Engineer: The target is an aryl carrier domain-containing protein from Nocardiaceae: MLTRETVIGDIATALDQSPESISDELNLLDEGLDSIRIMGLVERWRSAGAPDVDFPTLAADPTVSHWVAVALGEY

The starting binder is a nanobody, numbered sequentially along its chain: EVQLVESGGGLVQPGRSLTLSCAASGFTSGILSSGWYRQAPGKQRELVAAILGGITDYADSVKGRFTISRDNAKNSIYLQMNSLRPEDTALYYCAASDPDDPLNLYWGQGTQVTVSS

Predicted structure:
């Protein structure tokens, strides 16, 4: 089951940063997250039971708060 | 052992085409996402194209000129590069991940593409 902590941890791993550096306002494309890493996150979160996660949805609004909301189904 | 081996690079004139190939081996659960990066001298490595299933994405600088494709039967990833420009000159790297560790990328050694008169 996905939690906010797991989603933040996955984003941090994809950026090679600490979870503490991941704020809700952060724009993940501005931080250098590229498409292949986004695709990796999509697979991880879909496999964890987040069926609404897909590449177009994440790419449309690449902020941490949006990705957390989509991954947790809280949008 | 996971290996990615690029081929197809070379010296070409502006406006010409090249096809890069990447042969993958050692991925026991298959390839999840894959793509091509490039790095020109003095510049940061940048993603050129990525593919996962039917979803593709491209850097703005190559849209309409480059096409990524994948042959699952051959475990190979291709980059068709049309209308090549001098600014496309770079070392091109294949990258891929597997479903068991989707955030970890494996890298090839690179193939040089040089576009010059």

Analyst: All the structures and binding effects discussed here are computed predictions, not laboratory measurements.

Engineer: Estimate whether S33I, in the binder's CDR1, improves, impairs or maintains binding.

Analyst: It likely improves binding. Ser33 rests against target Met39 alone, while isoleucine reaches both Met39 and Ile36. A branched hydrocarbon probably suits these two nonpolar helix residues better than a small hydroxyl does. Elsewhere, binder Leu52 gains contact with target Glu43, while binder Pro102 and Leu103 lose target Arg44 and Thr13, respectively. This variant becomes the reference, the design on which further edits are made and judged.

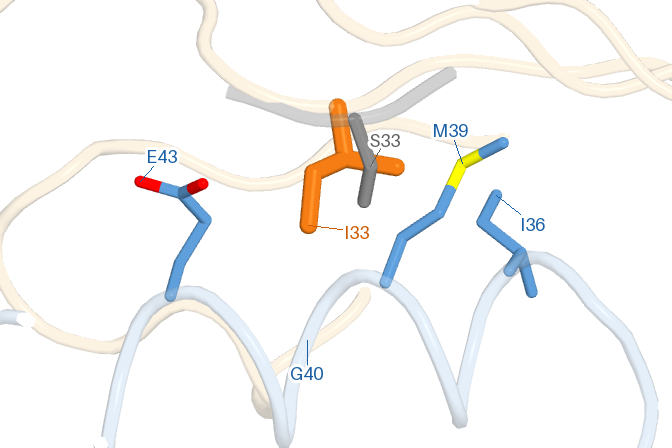
S33I is shown with the old side chain in gray, the new one in orange, and target Ile36, Met39, Gly40 and Glu43 in blue. Throughout, dashed lines are the polar contacts of just the one model drawn; the text goes by what most predictions agree on, which may be fewer bonds.

Engineer: Is the G35S variant, also in CDR1, a weaker or stronger partner for the target?

Analyst: Much weaker, the prediction says. Binder Gly35 only grazes target Ile36, and with serine there the complex cannot be modelled reliably. There may be no room for a side chain, but that is an inference with no new contacts to support it. Glycine stays.

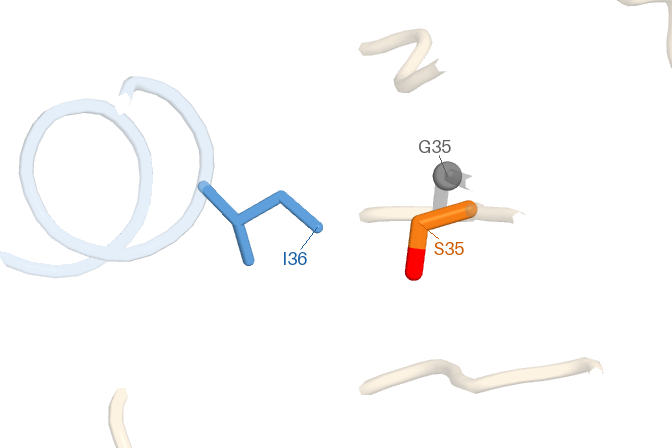
G35S is shown with target Ile36.

Engineer: My colleague thinks the L103S variant, in CDR3, binds more poorly than the reference. Is that true?

Analyst: Yes, it is predicted to bind more poorly. Leu103 lies against Gly40, Leu41 and Arg44 on a target helix. Serine gives up that packing and makes only a backbone hydrogen bond to target Arg37. Since glycine has no side chain, Gly40 probably leaves a hollow that leucine fills and serine cannot. Leucine stays.

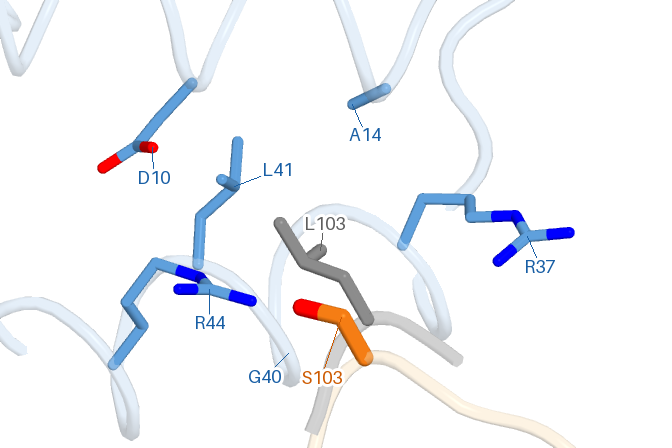
L103S is shown with target residues including Arg37, Gly40, Leu41 and Arg44.

Engineer: Would you expect I55M, in CDR2, to improve, impair or maintain binding?

Analyst: It likely maintains binding. Ile55 just brushes target Met39, whereas methionine settles against both Met39 and Phe55 of the target. However, binder Asp57 loses its own contact with that phenylalanine, so gain and loss may cancel. The reference keeps isoleucine.

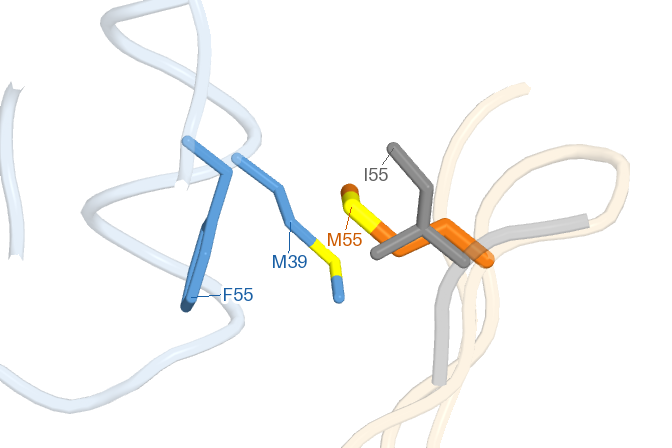
I55M is shown with target Met39 and Phe55.

Engineer: Does D57N, in the same loop, make a weaker or stronger partner?

Analyst: Weaker, by the prediction. Asp57 hydrogen-bonds to target Ser35 and sits against both it and target Phe55. Asparagine preserves the Ser35 interactions but loses Phe55. That loss could matter, and a neutral amide may also accept the hydrogen bond less well than a carboxylate. Aspartate stays.

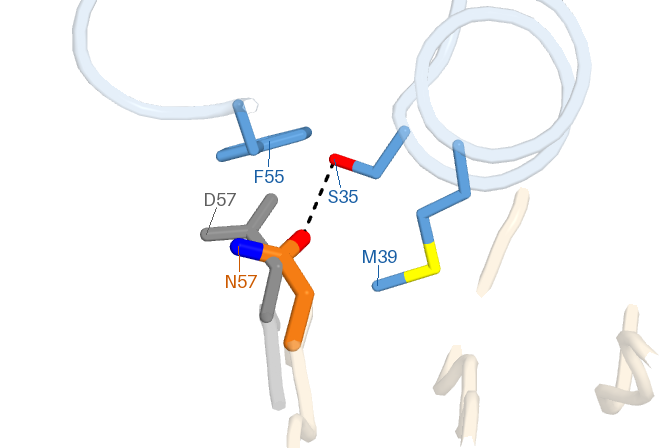
D57N is shown with target Ser35, Met39 and Phe55.

Engineer: Is my colleague right to expect poorer binding from D101A, in CDR3?

Analyst: Yes, the modelled binding is poorer. Asp101 forms a salt bridge with target Arg44, while alanine has no lasting contact with the target. Removing the arginine's negatively charged partner is the likely cost, and the edit is dropped.

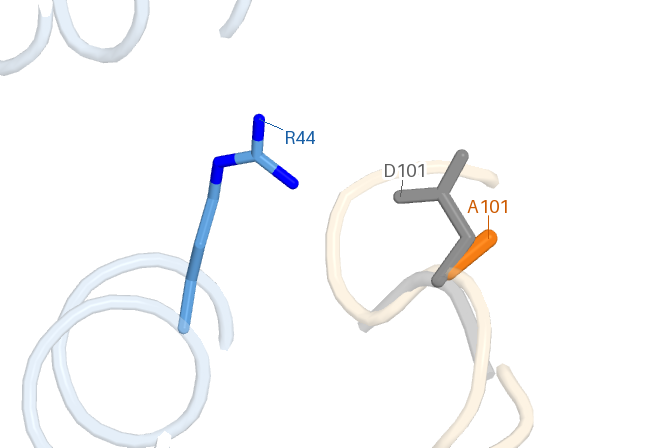
D101A is shown with target Arg44.

Engineer: Estimate whether L103N improves, impairs or maintains binding.

Analyst: It likely impairs binding severely. Leucine covers target Gly40, Leu41 and Arg44, but the asparagine variant has no dependable placement on the target, so its contacts are unknown. Asparagine is close to leucine in size, which suggests that its polar amide is a poor substitute for hydrocarbon here. The reference stands.

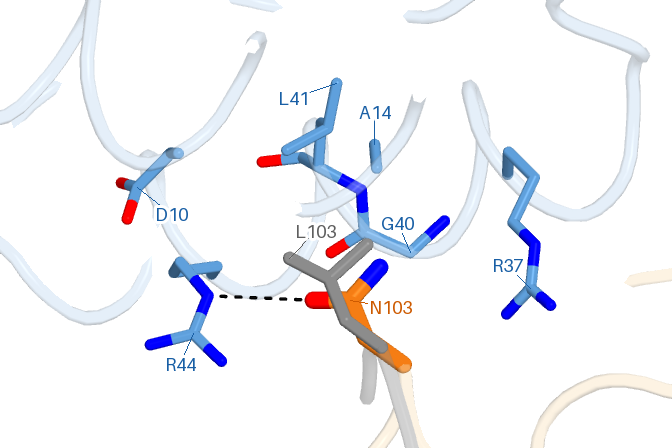
L103N is shown with target residues including Gly40, Leu41 and Arg44.

Engineer: Is the N104Y variant, one step along CDR3, a weaker or stronger partner?

Analyst: Stronger, it appears from the prediction. Neither asparagine nor tyrosine touches the target consistently, so the contacts do not explain the gain. An effect on the loop's shape is possible, though speculative. Tyr104 joins Ile33 in the new reference.

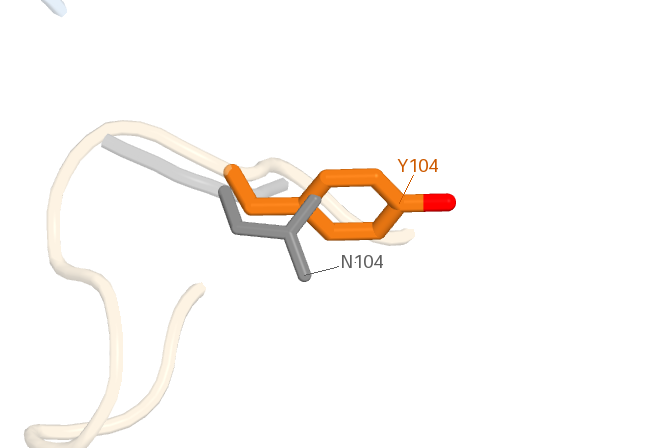
N104Y is shown with no target residue close enough to draw.

Engineer: My colleague suspects that L103T binds more poorly than this reference. What is your opinion?

Analyst: The prediction agrees that it binds more poorly. Like leucine, threonine meets target Gly40, Leu41 and Arg44, and it adds a hydrogen bond to Arg44. But the backbone hydrogen bond to target Arg37 disappears, as does binder Leu105's contact with that residue. The new bond apparently cannot make up for these losses and a shorter side chain. Leucine stays.

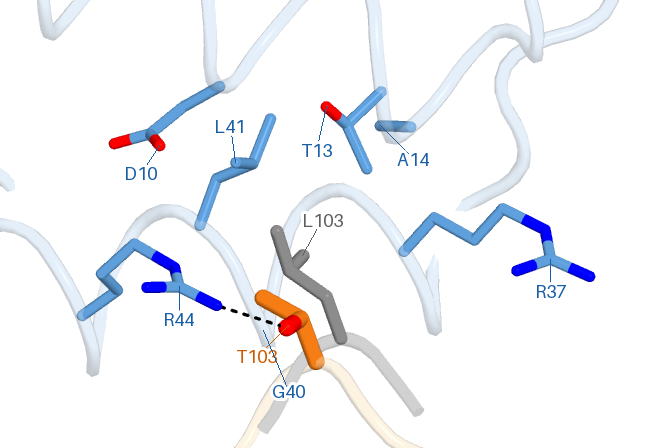
L103T is shown with target residues including Arg37, Gly40, Leu41 and Arg44.

Engineer: Should L52Y, in CDR2, improve, impair or maintain binding?

Analyst: It is expected to improve binding. Leu52 touches target Met39 and Glu43. Tyrosine keeps both, extends to target Val42 and hydrogen-bonds to Glu43, while binder Pro102 regains target Arg44. A ring tipped with a hydroxyl seems well matched to a patch where nonpolar residues border an acid. This variant becomes the reference.

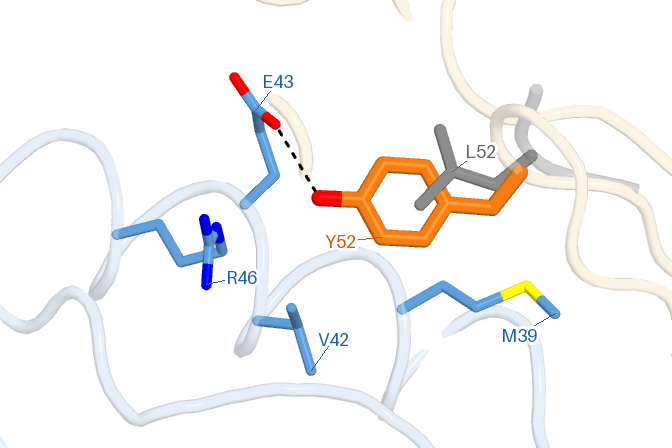
L52Y is shown with target Met39, Val42, Glu43 and Arg46.

Engineer: Is the L32N variant, in CDR1, a weaker or stronger partner?

Analyst: Apparently neither, as modelled. Leu32 leans on target Glu43, and asparagine hydrogen-bonds to it instead. Glutamate offers both a short hydrocarbon stem and a charged tip, so the two ways of meeting it may be worth about the same. The reference keeps leucine.

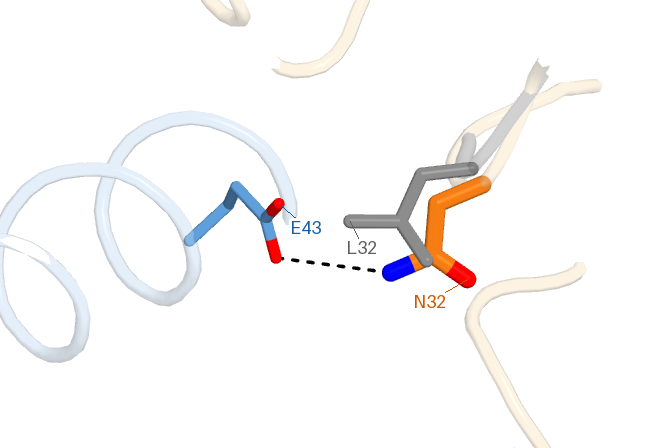
L32N is shown with target Glu43.

Engineer: Is it true, as my colleague thinks, that S34G in CDR1 binds more poorly than the reference?

Analyst: No, predicted binding is comparable. Serine and glycine both make only marginal contact with target Ile36, so the hydroxyl probably contributes little to the interface. The binder keeps Ser34.

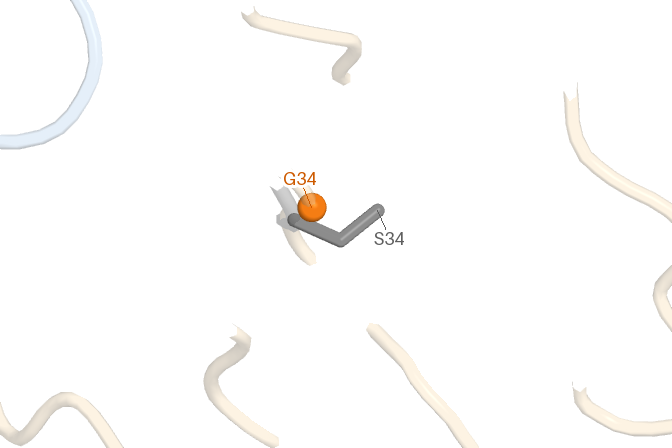
S34G is shown with no target residue close enough to draw.

Engineer: Estimate whether L103F improves, impairs or maintains binding.

Analyst: It likely impairs binding. In the current reference, Leu103 contacts target Thr13, Gly40, Leu41 and Arg44, with a backbone hydrogen bond to Arg37. Phenylalanine retains all of these, but neighbouring binder Pro102 loses target Arg44. The larger, flat ring may shift the loop, suggesting that shape matters here as well as hydrophobicity. The edit is dropped.

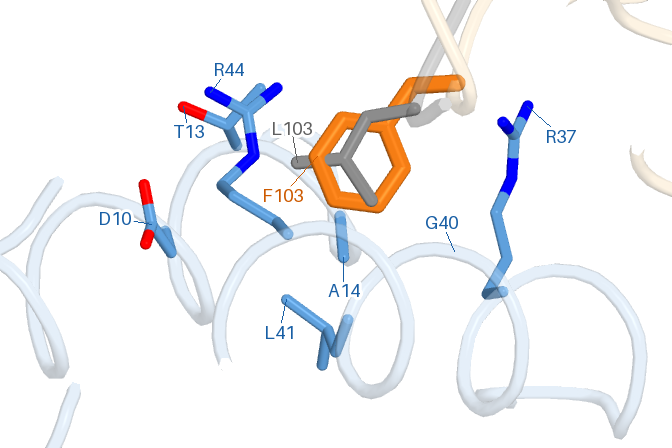
L103F is shown with target residues including Thr13, Arg37, Gly40, Leu41 and Arg44.

Engineer: Does Y52Q make the binder a weaker or stronger partner?

Analyst: Weaker, according to the prediction. Glutamine still hydrogen-bonds to target Glu43, but lacks tyrosine's packing against Met39, Val42 and Glu43. Binder Ile55 also loses target Phe55, and binder Pro102 loses target Arg44. The hydrogen bond alone seems insufficient, which points to the ring's broad surface as much of tyrosine's value. Tyrosine stays.

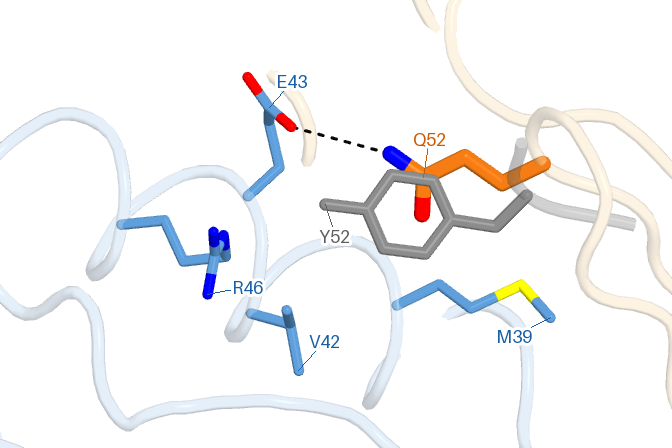
Y52Q is shown with target Met39, Val42, Glu43 and Arg46.

Engineer: My colleague expects the S34L variant to bind more poorly than the reference. Do you agree?

Analyst: Yes, its computed binding is poorer. Leucine, like serine, hardly reaches target Ile36, so the contacts offer no explanation. Since glycine is tolerated here, the extra bulk may disturb the binder's own structure. Serine stays.

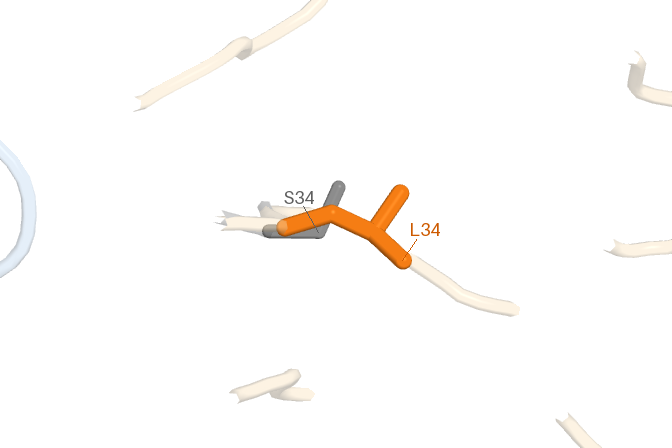
S34L is shown with no target residue close enough to draw.

Engineer: Would I33Y improve, impair or maintain binding?

Analyst: It likely impairs binding greatly. Tyrosine keeps isoleucine's contacts with target Ile36 and Met39 and adds Gly40, but binder Pro102 loses its contact with that same glycine. The ring may be crowding CDR3 away from the helix, so reaching an additional residue need not mean a better fit. Isoleucine stays.

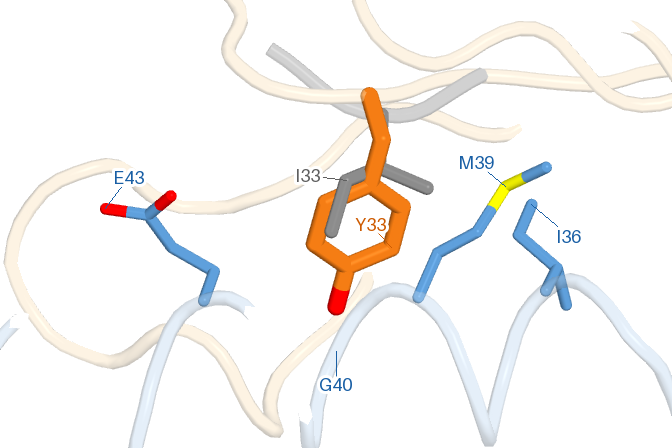
I33Y is shown with target Ile36, Met39, Gly40 and Glu43.

Engineer: Is the L103Y variant a weaker or stronger partner?

Analyst: Far weaker, the prediction suggests. Tyrosine keeps the backbone hydrogen bond to target Arg37 and the packing against Leu41 and Arg44, and adds a hydrogen bond to Arg44. Yet it loses leucine's contacts with target Thr13 and Gly40, while binder Pro102 and Leu105 lose target Arg44 and Arg37, respectively. The bulky, polar-tipped ring probably cannot sit where leucine does. The reference is unchanged.

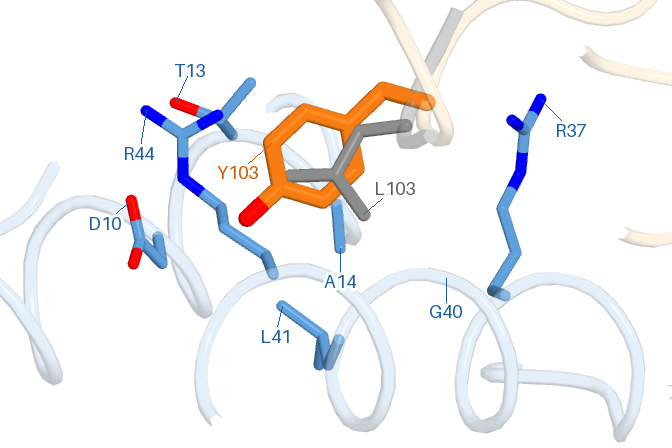
L103Y is shown with target residues including Thr13, Arg37, Gly40, Leu41 and Arg44.

Engineer: Which design is best overall?

Analyst: The one carrying S33I, L52Y and N104Y. It is predicted to bind far better than the starting nanobody, with moderate confidence in the modelled interface. Its sequence is: EVQLVESGGGLVQPGRSLTLSCAASGFTSGILISGWYRQAPGKQRELVAAIYGGITDYADSVKGRFTISRDNAKNSIYLQMNSLRPEDTALYYCAASDPDDPLYLYWGQGTQVTVSS

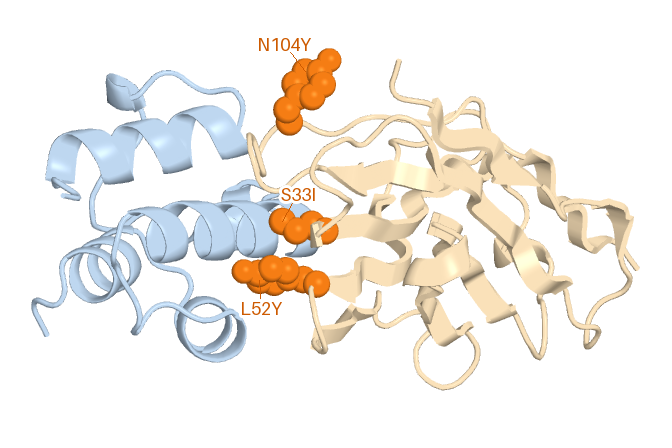
The whole final complex is shown with the target in pale blue, the binder in pale orange and the side chains that differ from the start as orange spheres.

Engineer: What does this target want from a binder?

Analyst: The predictions favor closely fitted nonpolar side chains along the target's helical stretch from Ser35 to Arg44, backed by a few polar partners. At binder position 33, they prefer isoleucine to serine or tyrosine for covering target Ile36 and Met39. At binder position 52, they prefer tyrosine, which combines packing against target Met39 and Val42 with a hydrogen bond to Glu43. At binder position 103, leucine over target Gly40 and Leu41 does better than every smaller, polar or aromatic replacement tried.

They also favor keeping two binder acids, Asp57 beside target Ser35 and Phe55, and Asp101 opposite target Arg44. Binder Tyr104 helps for reasons the contacts do not reveal. The binder's Tyr37, Leu47, Ala50 and Leu105 all touch target Ile36 in the model, though no variant tests them. Binder positions 32 and 55 look more forgiving, accepting asparagine and methionine, respectively.

The predictions argue against serine in place of binder Gly35, bulk at binder position 34, and rings at binder positions 33 and 103. They also discourage accepting an extra hydrogen bond or contact at the expense of the packing that CDR3 already makes along the helix.